# A nanobody against the zebrafish UPF0764 protein C16orf89 homolog

The starting design was a 123-residue nanobody that lay across helices and loops of its target, the Danio rerio UPF0764 protein C16orf89 homolog. Every structure and binding outcome here was computed, and none was measured.

Target: DVIDNILMSLSKGITYFDMQGSNINLDGVVGYIILQAQLREATRTWPHSDFLSLSQRAAAISMLKRLSKSLSTAASTLQETDPKYFKEFEPILDSSFWSLPGEWSSTDPSLVYTSVRAMECYDEHMSDKCMTFLLGTWKDNGTPCIVTKTCRDTMTQFGCPHYSLSHQLLYFMIGTMKGCSKMLKGDLRLSRVNITVGHYKRIFCSNMMKSNQDIFKNSLTGQMQDIFIENILLCGLVGFSDFYKLDWLQSILTWQDQEAGCFGKEEDISHIFEEFLDAPHKRVKRREKTLTDGCSSHMTGVAVSALGGFLNFYLSEQDITKRPII

Starting design: DVQLVESGGGLVQPGGSLRLSCAASGFTFSRYSVGWFRQAPGKEREFIGAISGSGDSTFYAISEKGRFTISRDNSKNTLYLQMNSLRPEDTAVYYCAASYGWPFYEDSSYDYWGQGTLVTVSS

Co-folded model of the target and the binder:
């Protein structure tokens, strides 16, 4: 049962957070914040059904209670250990910030870029700064919804790969959730075409879908697992349900450490092998945090929130009143 | 062989309406974005708008202010352009075209072109 498998994995992920939440950085905690929003919605709208479904809902309610308690502790710790970053991103550490999709849509292969750059278009410092302008946290009592020319040019350019692509989508998601949609218009003189926020989201997710298809076809190893899951998380939150594929879910479930409940943990041979040969330095996110148990804070966060998205999607597929009318 | 064939052009009075069609064959229509261009006598060809392969995203030139509506029916391999409130300056040859990927608002982005259909707006 797909729902049972998701709930079992989430329970392990929440147990990991109960034990290690004070060591998880802000990026990882945001994943659990999004999961909190997803569990709250799932438990509120759980479809009517038999005794098994009631048992599943009860488990989700229990997980939501555990998660909510652990999140308050983790947020307090982040405020102490990384106060500047906490202050800049405090608004997204609230589950009510994260809108969940009201309806499902699909990506479009005809919107895939004809050319993709070999290297990331910008770094995390640039994207963080642009997001603080949207959030109004760029200074004390800053005005929200500021879109500078540099940020507009950076976040609307086409052809970006991997994390710069996913962060372009995240920029528009944060802007939308903050209420900044009108300020997010593209540069009309360059395109001569009216490109809406909705257009940007579909273009970005259509390319994130292409990237995931290529990654899945060619092998899901190492660093590529993280971006693969992030693409599912973000585009699923926008409402692109074609990311919720059964074989992609099954792969994610196999990557969870069964004892710890986390993701991104190096195994005995792999860990030793990388230390001996050369730690080929994949472009690691600047704030990636590998915990003392070898778990990845970022990968764990995106995995639990992606799984929360799968949960809500498959629950909506069971609820005939929520299915799209054909 | 790939073909795009426009139809529905003709003479119409100012303020009138006209619906153009573009029948596609020889390729997987739903995998392509398709769009409309026009070329008035003595002018460069200009982009009107395009619609993505699925039909879920429609893009219009900034100069287009809601008088034209682009749609597609993938079951019939057909692209449509509904033109309302027509003006004499809309007189042009109208072309449909198909593009495999993004971006698709410039002539150079399009792989296949139709022959064109003449629309004349005259009192």
């Amino acid at each position: 049962d797909v729902i049972d498998n998701i709930l079992m994995s989430l329970s392990k992920g929440i147990t990991y957070f109960d034990m290690q939440g004070s060591n998880i950085n802000l990026d990882g905690v945001v994943g659990y914040i999004i999961l909190q929003a997803q569990l709250r919605e799932a438990t509120r709208t759980w479809p009517h059904s038999d005794f098994l479904s009631l048992s599943q809902r009860a488990a989700a309610i229990s997980m939501l209670k555990r998660l909510s308690k652990s999140l308050s502790t983790a947020a307090s710790t982040l405020q102490e250990t990384d106060p500047k970053y906490f202050k800049e991103f405090e608004p997204i550490l609230d589950s009510s910030f994260w809108s969940l999709p009201g309806e499902w849509s699909s990506t479009d292969p005809s919107l895939v870029y004809t050319s993709v750059r070999a290297m990331e278009c910008y770094d995390e410092h640039m994207s963080d700064k642009c997001m603080t302008f949207l959030l109004g946290t760029w200074k004390d009592n800053g005005t929200p919804c500021i879109v500078t020319k540099t940020c507009r040019d950076t976040m609307t350019q086409f052809g970006c790969p991997h994390y710069s692509l996913s962060h372009q989508l995240l920029y528009f998601m944060i802007g939308t959730m903050k209420g900044c949609s009108k300020m997010l218009k593209g540069d009309l003189r360059l395109s001569r075409v009216n490109i809406t926020v909705g257009h940007y989201k579909r273009i970005f997710c259509s390319n994130m879908m292409k990237s995931n298809q290529d990654i899945f076809k060619n092998s899901l190893t190492g660093q590529m697992q993280d971006i693969f899951i992030e693409n599912i998380l973000l585009c699923g939150l926008v409402g692109f349900s074609d990311f919720y594929k059964l074989d992609w879910l099954q792969s994610i479930l196999t990557w969870q450490d069964q004892e710890a409940g986390c993701f991104g943990k190096e195994e005995d041979i792999s860990h030793i092998f990388e230390e001996f040969l050369d730690a080929p330095h994949k472009r690691v996110k600047r704030r990636e945090k590998t915990l003392t148990d070898g778990c990845s804070s970022h990968m764990t966060g995106v995995a639990v929130s992606a799984l929360g998205g799968f949960l809500n999607f498959y629950l909506s597929e069971q609820d005939i009143t929520k299915r799209p009318i054909i | 062989d790939v073909q795009l064939v426009e139809s529905g052009g003709g003479l119409v009075q100012p303020g009138g309406s006209l619906r153009l069609s573009c029948a596609a064959s020889g390729f997987t229509f739903s995998r392509y974005s398709v769009g409309w261009f026009r070329q008035a006598p003595g002018k460069e060809r200009e982009f009107i708008g395009a619609i993505s392969g699925s039909g879920d995203s429609t893009f219009y030139a900034i100069s287009e202010k809601g008088r034209f509506t682009i749609s597609r029916d993938n079951s019939k391999n057909t692209l449509y352009l509904q033109m309302n409130s027509l003006r004499p300056e809309d007189t042009a040859v109208y072309y449909c075209a198909a593009s495999y990927g993004w971006p698709f608002y410039e002539d150079s982005s399009y792989d296949y072109w139709g022959q064109g259909t003449l629309v004349t707006v005259s009192s």

Numbering runs sequentially along each chain, without an antibody scheme. The binder's CDR2 loop hydrogen-bonded to target D108, S110, H199 and R202. In CDR3, W102 nestled among target L111, Y113, F158, I195 and I203, while the framework met target R192 through N194. Each variant was built on the best design so far, called the reference.

## CDR1 and CDR2 beside target S110 and R202

The variant with S33H and G53Y was predicted to perform worse than the reference. Binder S33 had hydrogen-bonded to target S110, and the G53 backbone to target D108 and S110; both new rings merely rested against S110. Neighbouring hydrogen bonds also rearranged, suggesting that the added bulk displaced CDR2.

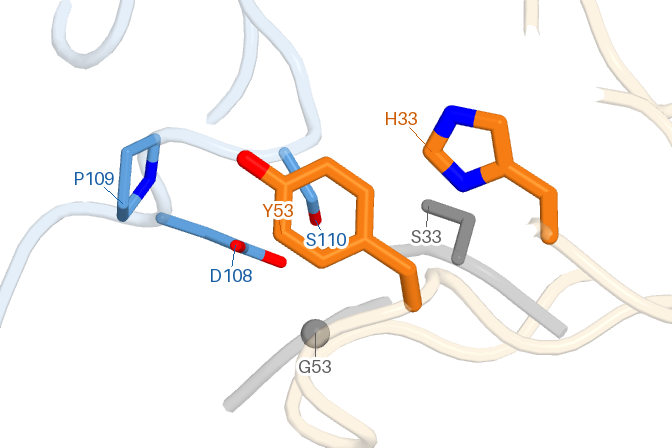
G53Y and S33H near target D108, P109 and S110, with old side chains gray, new ones orange and target residues blue. Dashes in these pictures mark polar contacts in a single prediction; the text goes by what most predictions agree on, which may be fewer bonds.

S33V alone was probably indistinguishable from the reference in predicted binding. Valine, lacking a hydroxyl, traded the hydrogen bond to target S110 for simple packing, so that bond appeared dispensable. The edit was not kept.

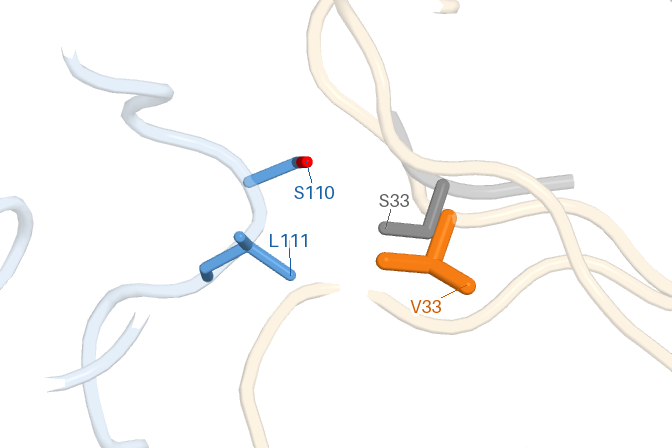
S33V beside target S110 and L111.

The variant with S33A and S57T was expected to bind more strongly, and became the reference. Binder A33 only grazed target S110, which binder F104 now contacted. T57 retained the hydrogen bond to target R202 and added packing against it, plausibly through its extra methyl group. Either edit could have supplied the gain.

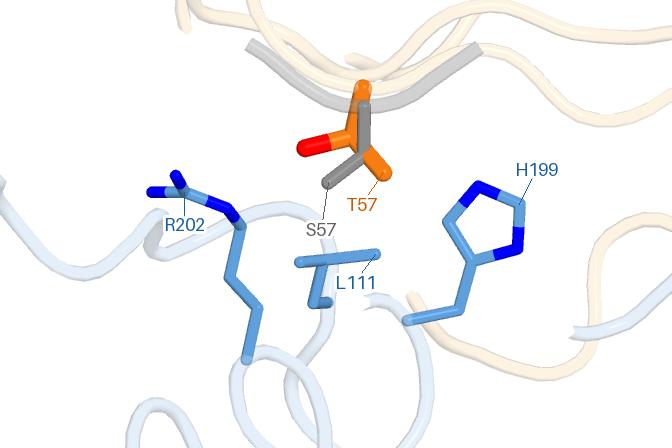
S57T near target L111, H199 and R202.

## The CDR3 tip and CDR2 around target L111

For G53S with F104N, the computed verdict was strongly unfavorable. Binder G53 had made backbone hydrogen bonds to target D108 and S110, and F104 had covered target S110 and L111. The variant could not be placed reliably. Losing a hydrophobic ring beside leucine may have hurt, as may losing glycine's flexibility.

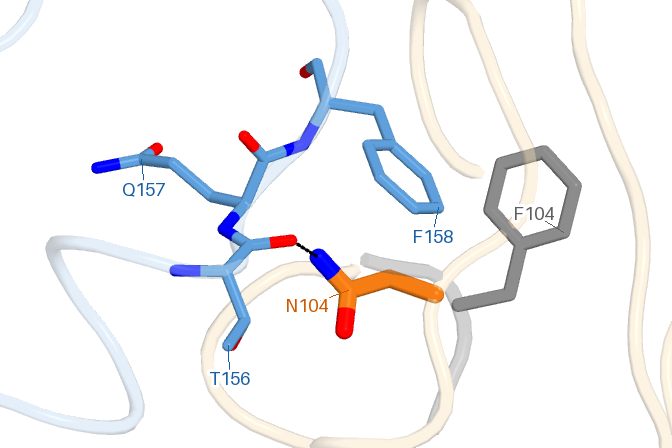
F104N near target T156, Q157 and F158, with the old binder laid onto the new pose.

Predicted affinity after T57S and F104Y stood far below that of the reference. No trustworthy pose showed what became of T57's bond to target R202 or F104's packing. Serine had served at position 57 in the starting design, so suspicion fell on tyrosine's added hydroxyl, perhaps unwelcome beside target L111.

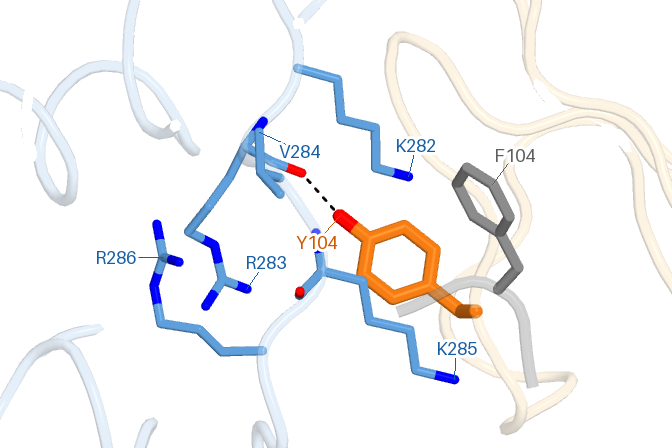
F104Y near target K282 through R286, with the old binder superimposed on the new pose.

In modelled binding, T57S with Y105F left the binder on par with the reference, which stayed unchanged. Binder S57 now only brushed target R202, while F105 leaned on target V193 as tyrosine had. The ring at 105 therefore seemed sufficient without its hydroxyl.

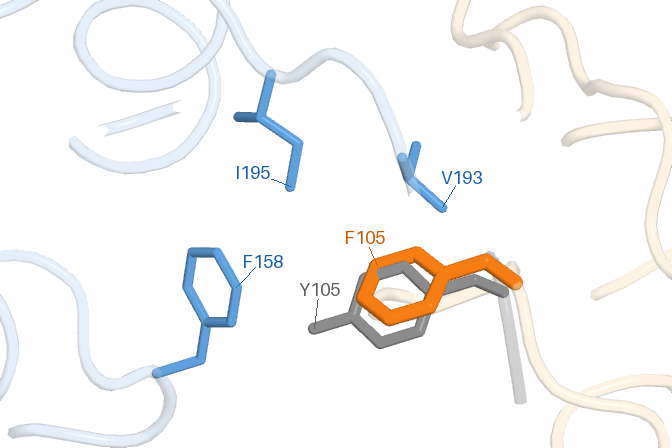
Y105F near target F158, V193 and I195.

The variant with T57N and P103Q was predicted to perform far worse than the reference. Binder T57 had held target R202, whereas P103 had scarcely reached target T114; afterwards the pose was uncertain. Proline restricts the backbone and may have braced neighbouring W102 and F104, but the asparagine could also have been responsible.

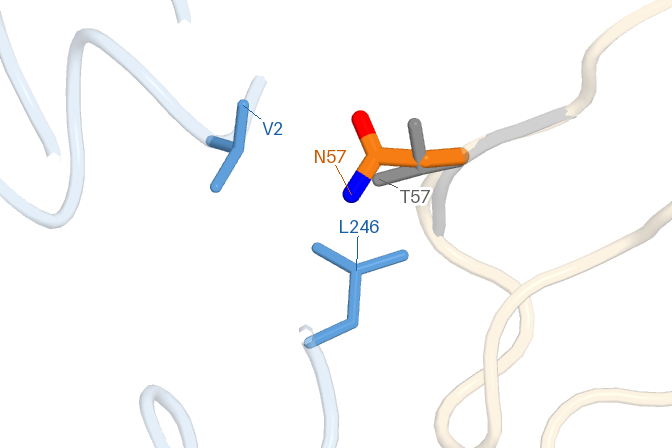
T57N near target V2 and L246, with the old binder overlaid on the new pose.

T57S with Y100T was predicted to bind more tightly, and this variant became the reference. Binder S57 kept the hydrogen bond to target R202 but lost the packing. Y100 had skimmed target P109, S110 and V112, and T100 just reached target T114. These contacts did not explain the gain.

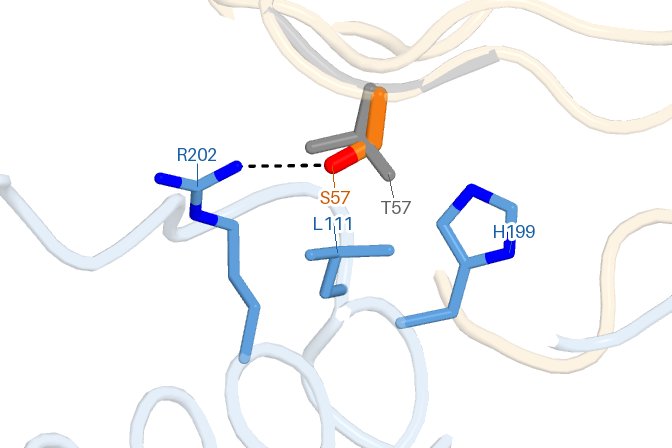
T57S beside target L111, H199 and R202.

## The CDR3 flanks and the edge at target D108

For binder edits E106D, D107E and S109E together, the computed call was heavily unfavorable. Of the original residues, only S109 had touched the target, lightly at T114, and the variant found no dependable pose. S109E added negative charge to an already acidic stretch, which might have disturbed the loop.

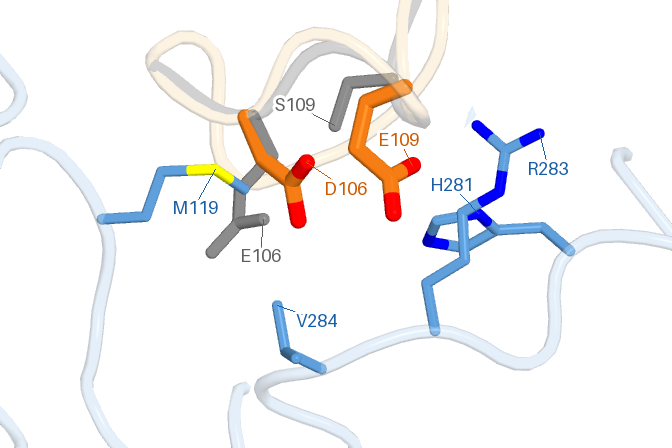
S109E and E106D near target M119, H281, R283 and V284, with the old binder laid onto the new pose.

Modelled affinity after R31N and S52N fell below that of the reference. Binder position 31 remained marginal to target S110. N52 preserved serine's hydrogen bond to target D108 and contact with target L111, but also pressed against D108. Binder D56 now lay near that same aspartate, so repulsion between the carboxylates was a possible cost.

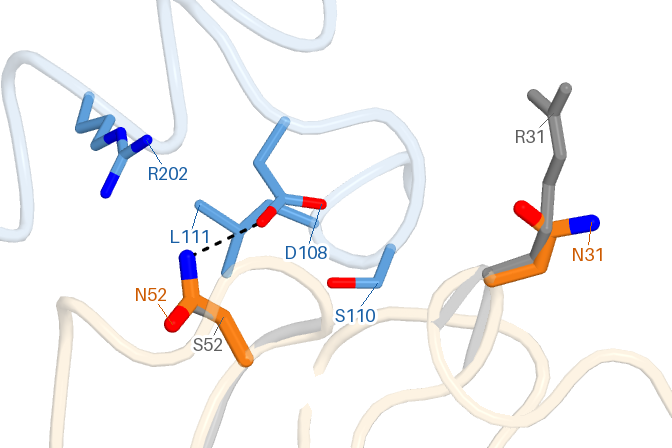
S52N and R31N with target D108, S110, L111 and R202.

In predicted binding, T100Y, E106S and D107P made the binder far inferior to the reference. Position 100 lost its faint contact with target T114, and the other two had no lasting contact before or after. So small a difference hardly explained the drop; proline may have distorted CDR3.

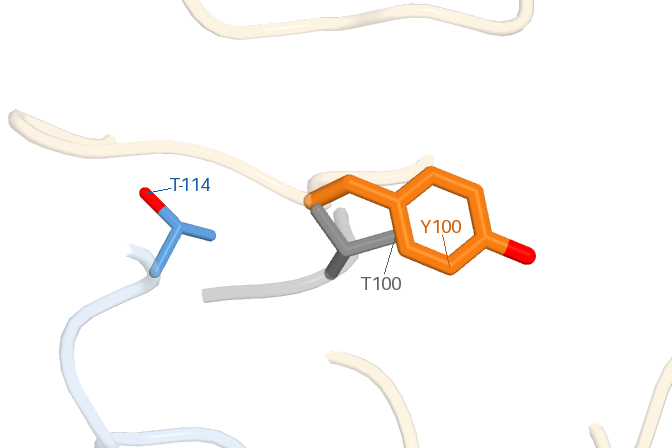
T100Y near target T114.

The variant with S99A, E106D and D107E was computed to perform on par with the reference, and was not kept. None of these positions engaged the target steadily in either design, although binder F59 gained contact with target V193. Tolerance of the two acidic swaps here pointed to S109E as the likelier cause of that earlier loss.

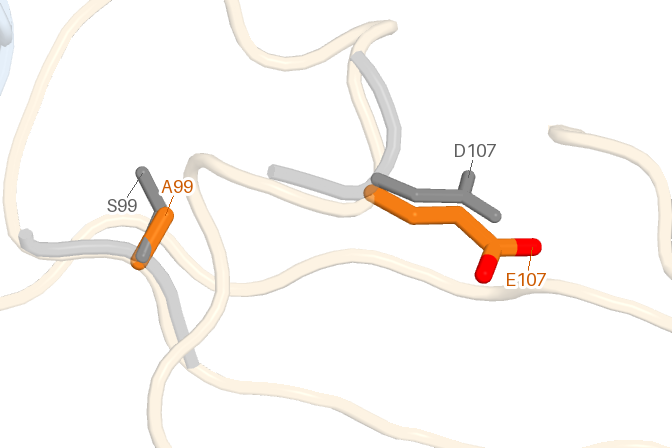
S99A and D107E, with no target residue close enough to draw.

The variant with R31S, A98K, S99A, E106D and D107Y was expected to bind slightly more strongly, and became the reference. Binder S31 grazed target S110 as arginine had, and the other positions still lacked stable contacts. The benefit was presumably indirect and could not be assigned to one edit.

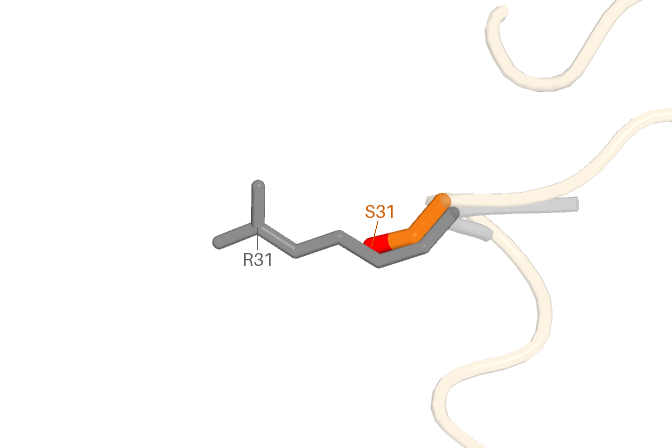
R31S, with no target residue near enough to show.

For G53Y with F59Y, the prediction was unfavorable. Binder Y53 kept the backbone hydrogen bond to target S110 and added packing along target D108 through S110, but binder S54 lost its bonds to D108. Y59 still met target L111 and H199 while losing I203. Crowding at 53 or added polarity at 59 could each have contributed.

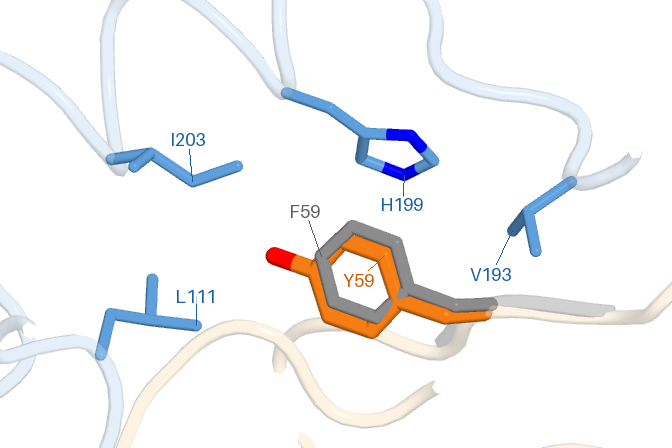
F59Y among target L111, V193, H199 and I203.

## The whole interface

The best design carried R31S, S33A, A98K, S99A, Y100T, E106D and D107Y. Its predicted binding was far better than that of the starting design, and its interface was modelled with confidence.

Final design: DVQLVESGGGLVQPGGSLRLSCAASGFTFSSYAVGWFRQAPGKEREFIGAISGSGDSTFYAISEKGRFTISRDNSKNTLYLQMNSLRPEDTAVYYCAKATGWPFYDYSSYDYWGQGTLVTVSS

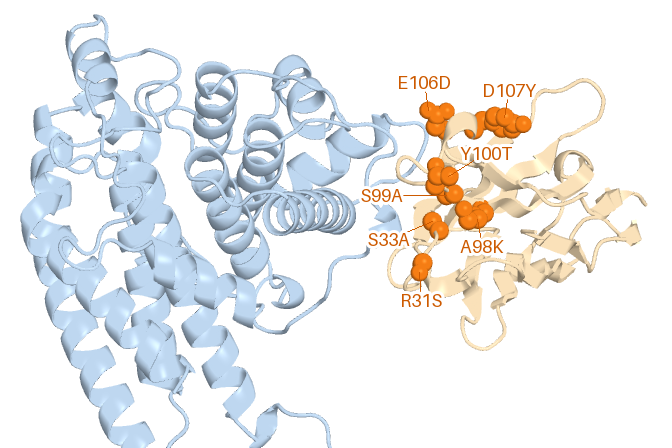
The final complex, with the target pale blue, the binder pale orange and side chains that differ from the start as orange spheres.

The predictions favored an aromatic core: binder W102 in the hydrophobic patch around target L111, with phenylalanines at 59 and 104 beside it. Binder F47 and either tyrosine or phenylalanine at 105 covered target V193. Backbone hydrogen bonds from binder T58, Y60, I62 and W102 completed the grip, though these four were never edited.

Along the polar edge, the predictions favored small binder residues: serines at 52 and 54 for target D108, glycine at 53 for target S110, and serine or threonine at 57 for target R202. Alanine sufficed at 33.

The edits to avoid, each seen only in combination, were side chains at binder 53, asparagine at 52 or 57, added polarity at 59 or 104, loss of P103, proline at 107 and glutamate at 109. The CDR3 flanks made little contact, yet edits there accompanied both predicted gains and large losses, so they could not be treated as free to vary.